# Reviewing a minibinder for a viral DUF7336 protein

The target is a DUF7336 domain-containing protein from a viral metagenome, or possibly one domain of it.

Target sequence: MAMVYLLVTGEYSDYSVKGVCSTKERAEALVKEYCELRVEEMELNGIPCPPKGYHCFCVGMRLSSGVVDYHERCDRGETPEFDVGPNRIVWTGFARDTRHAIKITNEKRIQELARRDLQGADKLEHF

Starting binder: VDLDFLMSIIDFPWSMDTLIELYRIARKLYDNLPDNGGDASPSDLRRVYRIIKKLRYRIRRALRRRARRQ

Predicted structure:
């Protein structure tokens, strides 16, 4: 897994990327020269490409009932994930179309309900 | 908690502890928003979830910075 090293300034609305280095050593040398720069690591090619015929979808769904809250094509470079709350879930991933995305999300919902029946609900926050 | 208010303050450079409290607030809001015919809409749910992701990213960055100092 290849990493790149961003040279950045600012925070939040003032955040700015000033450059990219291929090695940490080069990035660190530059932050010694330019005191307001700092280094952030990022995976090279970290945003996965969908398989042929697939697109990235985001589906929100009610955990207990399977009612779809919303669905959309992902247009912001999302990485696949499955996020579970007490009453709602969000699935982000690759599917051929909306119907397929909803089917996958419902399959994940059923798996999560089964996991909870065996192991209980999560009690600790995960970041 | 009002979604518009949350959106108005989210980009302020809060401490990690405050980011965690905001994350808890956003998670509760997301989980309890009403469906069909209420004030909540698919658009509101998407907006709150985007806030949750932003807060999670900022918390992760703060945690990485703390770990590097130690």
């Amino acid at each position: 897994m290849a990493m790149v090293y961003l040279l950045v300034t600012g925070e939040y609305s003032d955040y700015s990327v000033k450059g990219v280095c291929s090695t940490k050593e080069r990035a660190e040398a530059l932050v010694k020269e330019y005191c307001e720069l700092r280094v952030e690591e990022m995976e090279l090619n970290g945003i996965p490409c969908p398989p042929k015929g697939y697109h990235c979808f985001c589906v929100g769904m009610r955990l207990s009932s399977g009612v779809v809250d919303y669905h959309e094509r992902c247009d912001r470079g999302e990485t696949p994930e499955f996020d579970v709350g007490p009453n709602r879930i969000v699935w982000t991933g690759f599917a051929r179309d909306t119907r397929h995305a909803i089917k996958i999300t419902n399959e994940k919902r059923i798996q999560e309900l089964a996991r909870r029946d065996l192991q209980g609900a999560d009690k600790l926050e995960h970041f | 908690v009002d979604l518009d208010f949350l959106m108005s303050i989210i980009d302020f450079p809060w401490s990690m502890d405050t980011l965690i409290e905001l994350y808890r607030i956003a998670r509760k809001l997301y989980d309890n928003l009403p469906d069909n015919g209420g004030d909540a809409s698919p658009s509101d749910l998407r907006r709150v979830y985007r806030i949750i992701k932003k807060l999670r990213y900022r918390i992760r960055r703060a945690l990485r910075r703390r770990a590097r100092r130690q």

All structures and binding effects described here are inferred by computation, and none has been observed in an experiment.

## Step 1: R58H

R58H leaves computed binding about level, so the starting design remains the template, the best design so far. The binder's Arg58, in helix 3, lies against the target's loop residue Tyr12, and histidine does the same, which suggests that this contact needs neither arginine's length nor its full charge. Elsewhere, binder Ile20 loses touch with target Phe127, and binder Asp31 rearranges against target Asn87.

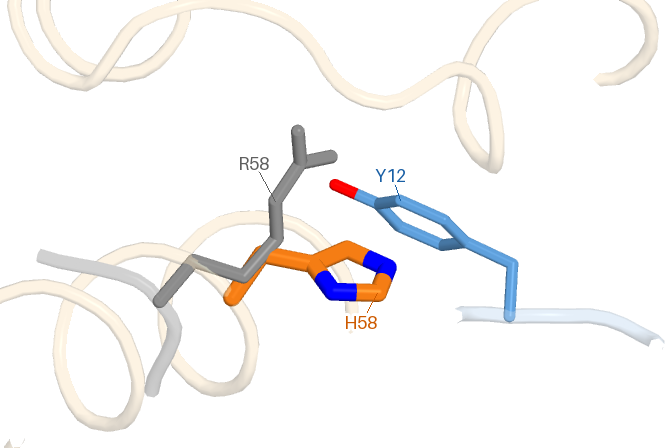
R58H beside target Tyr12, with the old side chain in gray, the new one in orange and target residues in blue. Only one of the repeated predictions is pictured each time, with dashes for its possible hydrogen bonds; some don't hold up in repeat predictions, and the text doesn't count them.

## Step 2: Y30W

With Y30W the prediction is essentially unchanged, and the template keeps tyrosine. Binder Tyr30, in helix 2, rests on the target's Arg88 and Val90 and hydrogen-bonds to Arg88 through its backbone. Tryptophan retains all this and spreads onto target Val84, Gly85 and Ile89, while binder Arg27 gains a hydrogen bond to the Val84 backbone. There is room for a larger ring, but the extra contact brings no clear predicted gain.

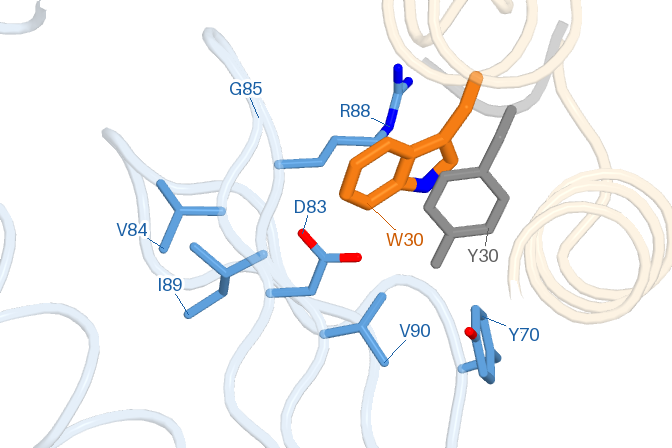
Y30W among target Tyr70, Asp83, Val84, Gly85, Arg88, Ile89 and Val90.

## Step 3: Y30L and K53W

Combining Y30L with K53W gives a far poorer predicted binder, and the pair is dropped. The variant cannot be placed reliably on the target. Leucine removes the ring that covers target Arg88 and Val90, while tryptophan removes the charge with which binder Lys53, in helix 3, pairs with target Glu78. Either loss could be responsible.

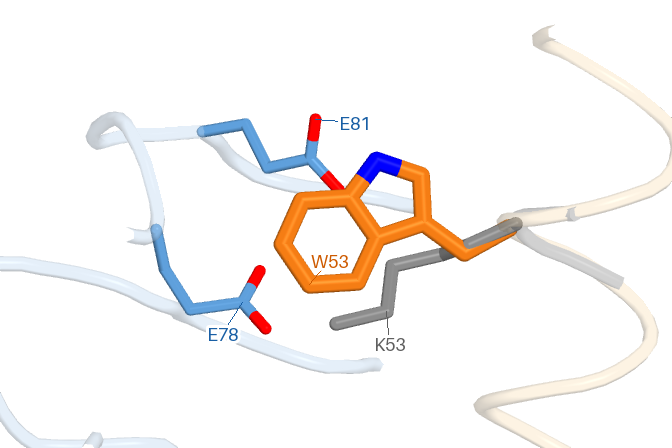
K53W laid onto the template's pose, near target Glu78 and Glu81.

## Step 4: D35H and R60D

Computed binding goes down sharply with D35H and R60D, so neither is kept. In the template, the binder's loop residue Asp35 forms a salt bridge with target Arg62. Binder Arg60, in helix 3, lies against the target's terminal Phe127 and hydrogen-bonds to its backbone. Histidine lacks the negative charge for the first pairing, and aspartate is short and cannot donate the hydrogen bond in the second. With no dependable pose, their effects cannot be separated.

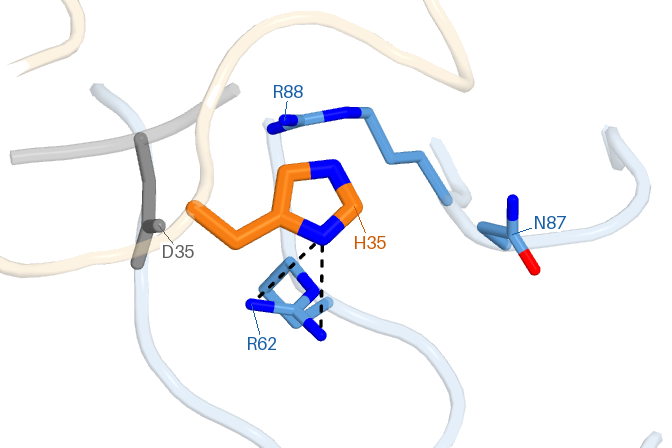
D35H with target Arg62, Asn87 and Arg88.

## Step 5: D31E

D31E comes out ahead in the prediction and becomes the template. Binder Asp31, in helix 2, sits against the target's loop residues Pro86 and Asn87 and hydrogen-bonds to the backbone of Asn87 and Arg88. Glutamate keeps those backbone bonds and also reaches Gly85, while other hydrogen bonds around the loop rearrange. The extra methylene plausibly lets the same acidic group settle more comfortably against this turn.

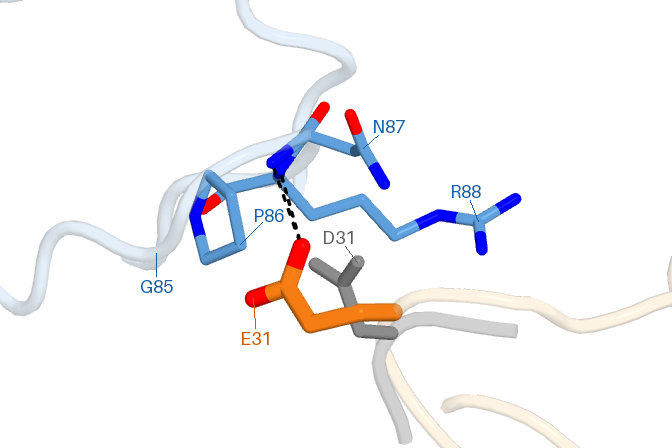
D31E against target Gly85, Pro86, Asn87 and Arg88.

## Step 6: R60L

R60L falls far behind in the prediction and is discarded. Binder Arg60 both covers target Phe127 and bonds to its backbone, whereas leucine makes no lasting contact. The binder's Ile20 and Tyr23 also leave Phe127, and its Arg24 loses the salt bridge to target Glu125. A new hydrogen bond from binder Tyr49 to target Glu81 does not compensate. Arginine appears to hold the target's tail where helix 2 can meet it, a role that the aspartate of step 4 would also be unlikely to fill.

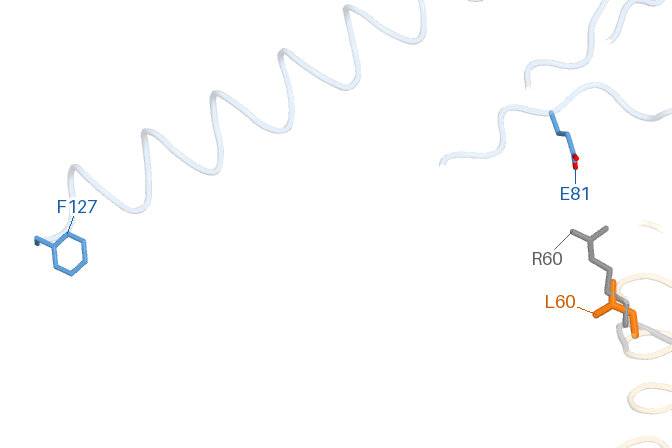
R60L with target Glu81 and Phe127.

## Step 7: E31A and L33Y

The variant carrying E31A and L33Y is a much poorer predicted binder, and the template stands. No trustworthy pose emerges. Alanine removes the carboxylate with which binder Glu31 grips the target backbone at Asn87 and Arg88. The binder's loop residue Leu33 bonds to Arg88 through its own backbone, so tyrosine might act indirectly by reshaping the loop.

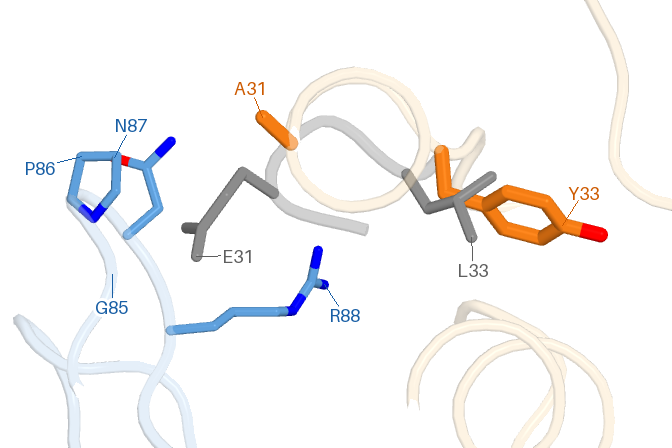
E31A and L33Y laid onto the template's pose, beside target Gly85, Pro86, Asn87 and Arg88.

## Step 8: E31T and L33E

E31T with L33E sends computed binding steeply down, and both are set aside. Threonine can form hydrogen bonds, but is probably too short to stand in for binder Glu31 at the target's Gly85–Arg88 stretch. Glutamate puts a charge where the binder's hydrophobic Leu33 may support the loop. The placement is too uncertain to show which matters more.

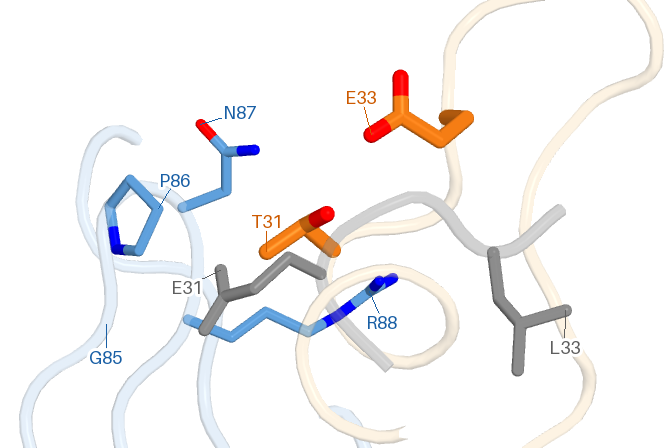
E31T and L33E overlaid on the template's pose at target Gly85, Pro86, Asn87 and Arg88.

## Step 9: L33M and L63M

Together, L33M and L63M make a better predicted binder, which takes over as the template. Binder Met33 preserves the backbone hydrogen bond to target Arg88. In helix 3, binder Leu63 only grazes target Phe127, whereas Met63 rests against it. Binder Glu31 loses its packing against target Asn87. A longer, flexible side chain suits an aromatic partner just beyond leucine's reach, but neither replacement is tested alone, so the credit belongs to the pair.

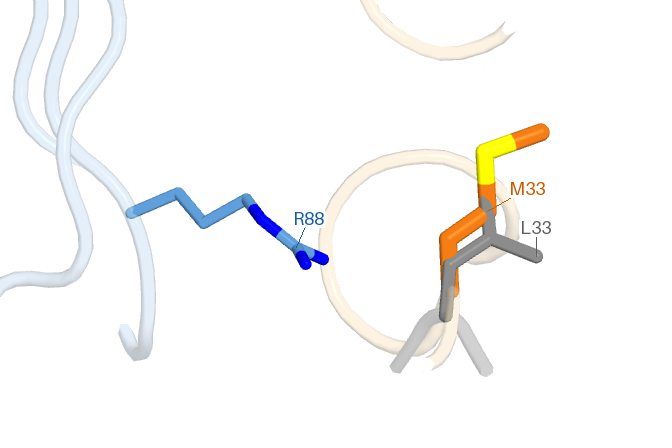
L33M next to target Arg88.

## Step 10: S15Y and M33Y

S15Y plus M33Y lands well behind the template in the prediction and is not adopted. Binder Ser15 lies in a loop and has no persistent target contact, while binder Met33 meets target Arg88 through its backbone. The complex is no longer modelled with confidence. Tyrosine at 33 also accompanies the drop in step 7, but either new ring could be distorting a binder loop.

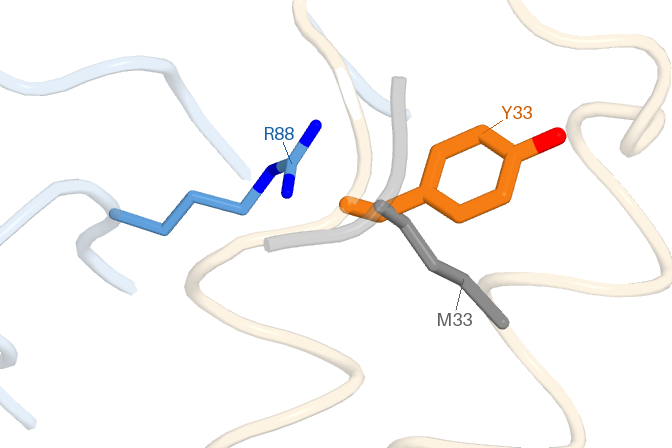
M33Y laid onto the template's pose, near target Arg88.

## Step 11: L19Y

Computed binding holds roughly steady with L19Y, and leucine stays. Binder Leu19, in helix 2, makes no regular contact with the target, and tyrosine merely brushes target Tyr12. Binder Arg68 meanwhile loses a hydrogen bond to the backbone of target Val39. Position 19 seems to accommodate a ring without offering it much to hold.

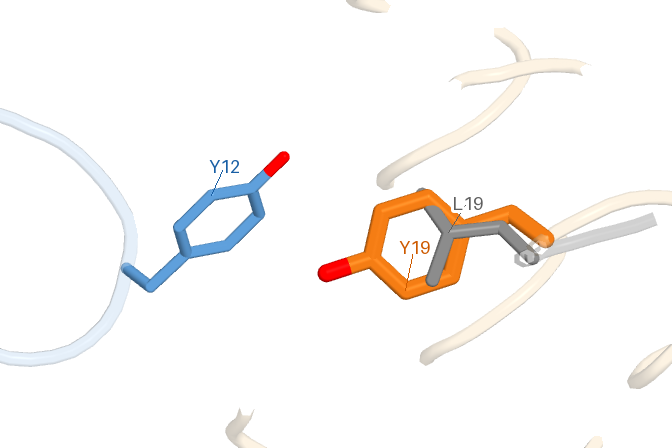
L19Y near target Tyr12.

## Step 12: S15W

S15W produces a far poorer predicted binder and is rejected. The variant has no credible pose, yet binder Ser15 has no stable target contact to lose, so the contacts do not explain the drop. The loop may need a small or polar residue here. If so, S15Y could have been enough to cause the decline in step 10.

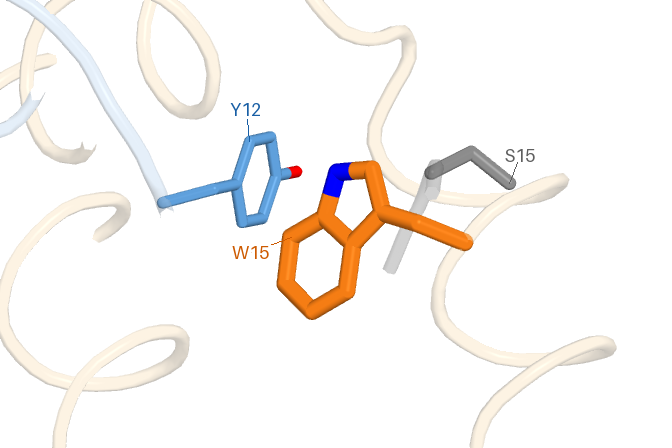
S15W superimposed on the template's pose, near target Tyr12.

## Step 13: E31D and M33R

When E31D is paired with M33R, computed binding goes down heavily, leaving the template as it is. No pose can be assigned with confidence. Aspartate shortens the reach of binder residue 31 toward target Gly85, and arginine brings a positive charge to the binder loop that meets target Arg88. Because the starting design docks with Asp31, suspicion falls more on Arg33, though this step does not isolate it.

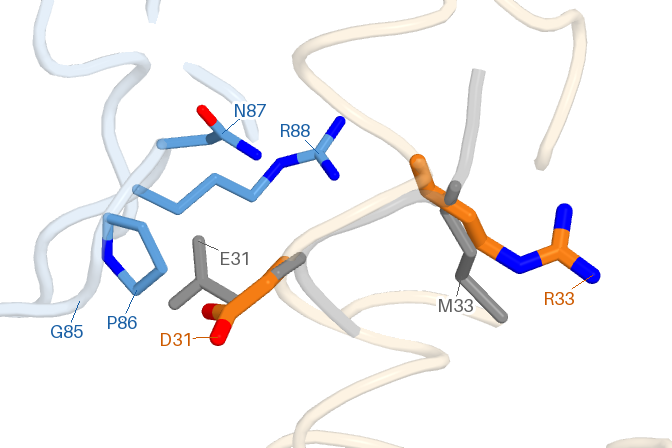
E31D and M33R laid onto the template's pose, with target Gly85, Pro86, Asn87 and Arg88.

## Step 14: I59G

I59G comes out far behind in the prediction, so isoleucine is retained. Binder Ile59, in helix 3, presses against target Phe127, and glycine leaves nothing in its place. The pose shifts, binder Ile20 and Tyr23 lose Phe127, and binder Arg24 parts from target Glu125, as in step 6. Removing the side chain probably opens the hydrophobic seat for Phe127, and glycine may also loosen the helix.

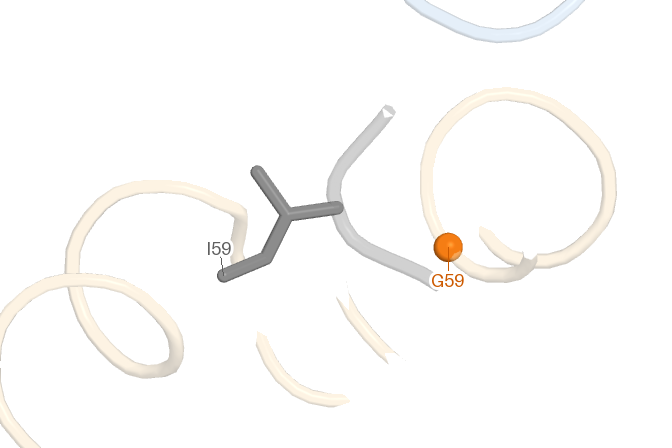
I59G with the old binder laid onto the new pose and no target residue close enough to be drawn.

## Step 15: N36P

Computed binding goes up with N36P, and this variant is the new template. The binder's loop residue Asn36 has no consistent target contact, whereas proline rests against target Asp69. Nearby, the backbones of binder Met33 and Pro34 gain hydrogen bonds to target Arg62 and Arg88, respectively. Binder Glu31 regains its packing on target Asn87 but gives up its own backbone's bond to Arg88, and binder Leu45 leaves target Tyr70 and Arg88. Proline may stiffen the loop in a shape that presents its carbonyls to the arginines.

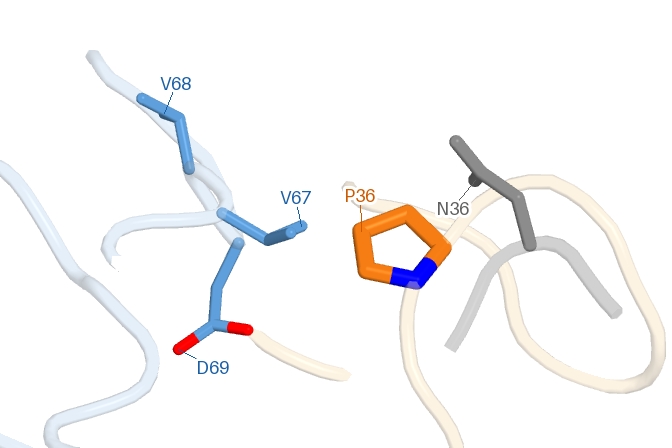
N36P beside target Val67, Val68 and Asp69.

## Step 16: R56K and R58N

R56K with R58N is about even with the template in the prediction and is not carried forward. In helix 3, binder Lys56 keeps arginine's salt bridges to target Glu81 and Asp83 and adds contact with target Phe127. Binder Asn58 gives up arginine's packing and hydrogen bond with target Tyr12, and binder Glu31 loses a backbone bond to target Asn87. Position 56 seems to accept either positive residue, and Tyr12 looks like a minor contact, although opposing effects could be cancelling.

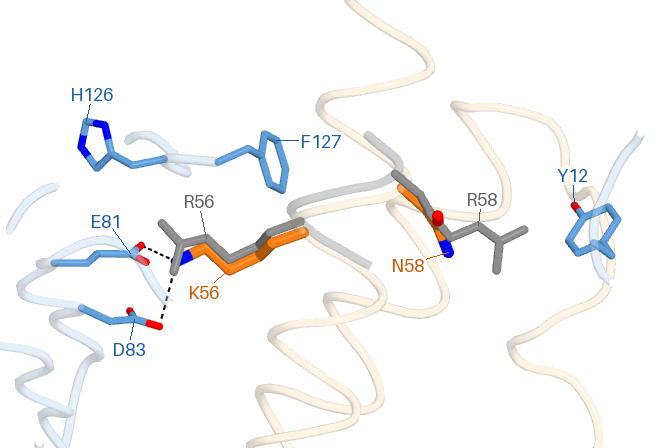
R56K and R58N with target Tyr12, Glu81, Asp83, His126 and Phe127.

## Step 17: Y49E

Y49E makes a much poorer predicted binder and goes no further. Binder Tyr49, in helix 3, lies against target Tyr70, Asp83 and Val90 and hydrogen-bonds to Asp83. Glutamate still touches Tyr70 and Val90 and bonds to Tyr70, but loses Asp83. Binder Lys53 trades its salt bridge with target Glu78 for a hydrogen bond to target Thr92, and binder Glu31 loses a backbone bond to target Asn87. The likely costs are the missing ring and a negative charge near the target's Glu81 and Asp83.

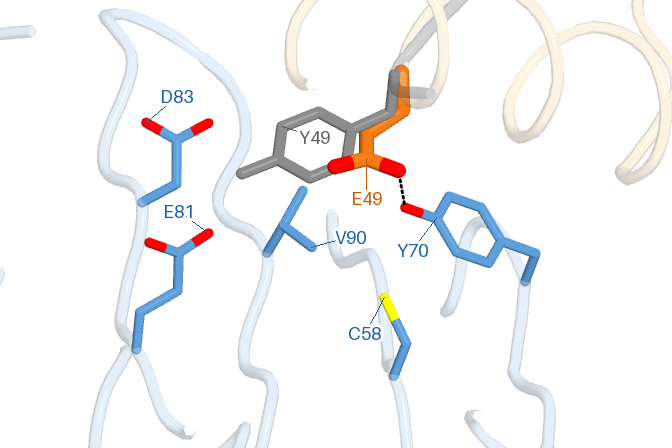
Y49E among target Cys58, Tyr70, Glu81, Asp83 and Val90.

## Step 18: Y30V and D35I

With Y30V and D35I, computed binding drops a long way, and the template is unchanged. Valine is probably too small to span target Tyr70, Arg88 and Val90 as binder Tyr30 does. Isoleucine cannot reproduce the salt bridges that binder Asp35 now makes with target Arg62 and Arg88, even though it removes a like charge near target Asp69. The pose is unreliable, and either replacement could account for the result.

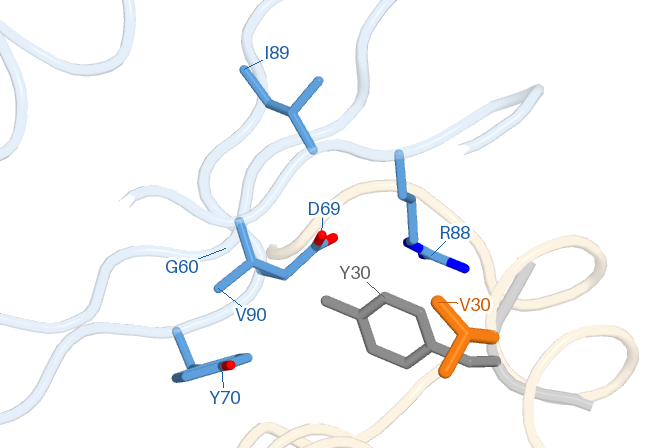
Y30V laid onto the template's pose, among target Gly60, Asp69, Tyr70, Arg88, Ile89 and Val90.

## Step 19: P34D

P34D trails the template by a wide margin in the prediction and is left out. Binder Pro34 hydrogen-bonds to target Arg88 through its backbone. An acid might seem well suited to the neighbouring target arginines, yet the variant finds no convincing pose. The loop's shape, which proline constrains, probably matters more here than added charge.

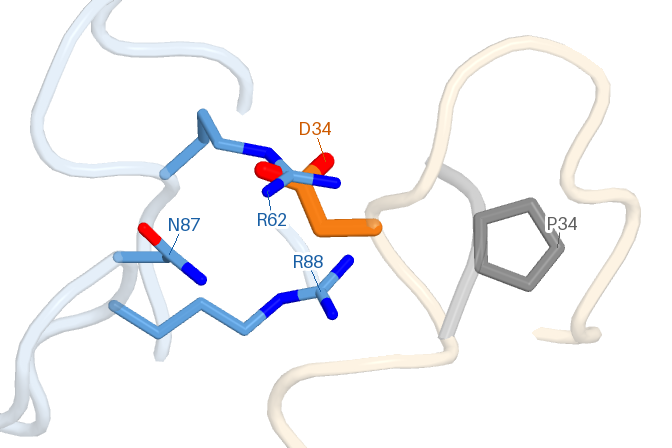
P34D overlaid on the template's pose, near target Arg62, Asn87 and Arg88.

## The final design

The best design is the template from step 15, carrying D31E, L33M, N36P and L63M. It is a far better predicted binder than the starting design, and its interface is modelled with confidence.

Final binder: VDLDFLMSIIDFPWSMDTLIELYRIARKLYENMPDPGGDASPSDLRRVYRIIKKLRYRIRRAMRRRARRQ

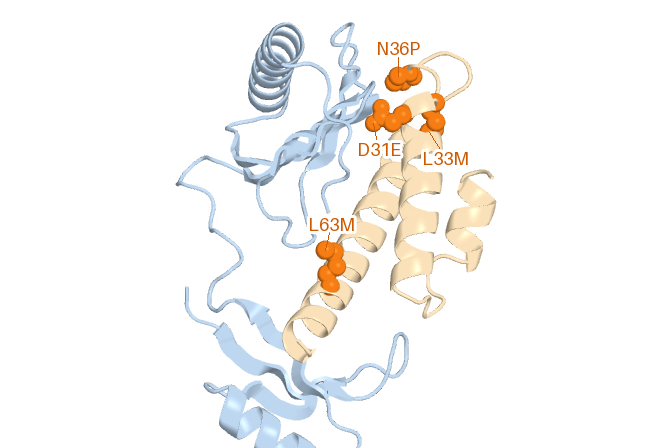
The final complex, with the target in pale blue, the binder in pale orange and the side chains that differ from the start as orange spheres.

## What this target wants

Around the target's terminal Phe127, the predictions favor a hydrophobic seat formed by the binder's Ile20, Tyr23, Ile59 and Met63, with Arg60 bonding to the target backbone and Arg24 pairing with target Glu125. Leucine at 60 or glycine at 59 undoes much of this arrangement. Methionine at 63 is supported only together with methionine at 33.

At the target's Gly85–Arg88 stretch and Arg62, the predictions favor glutamate at binder position 31 and a loop shaped by prolines at 34 and 36. Leucine or methionine fits at 33, and Asp35 complements the target arginines. Tyrosine or charged residues at 33 and loss of the acid at 35 accompany large predicted drops, though always alongside another replacement.

On the target's strands, the predictions favor aromatic residues at binder positions 30 and 49, over Tyr70 and Val90, with tyrosine or tryptophan serving at 30. The target's acidic Glu72, Glu78, Glu81 and Asp83 are met by positive binder residues at 27, 46, 50, 53 and 56, most of them not tested individually. Binder positions 19 and 58 appear tolerant. The predictions argue against an acid at 34 or 49, and against a bulky ring at 15, even though Ser15 makes no lasting contact with the target.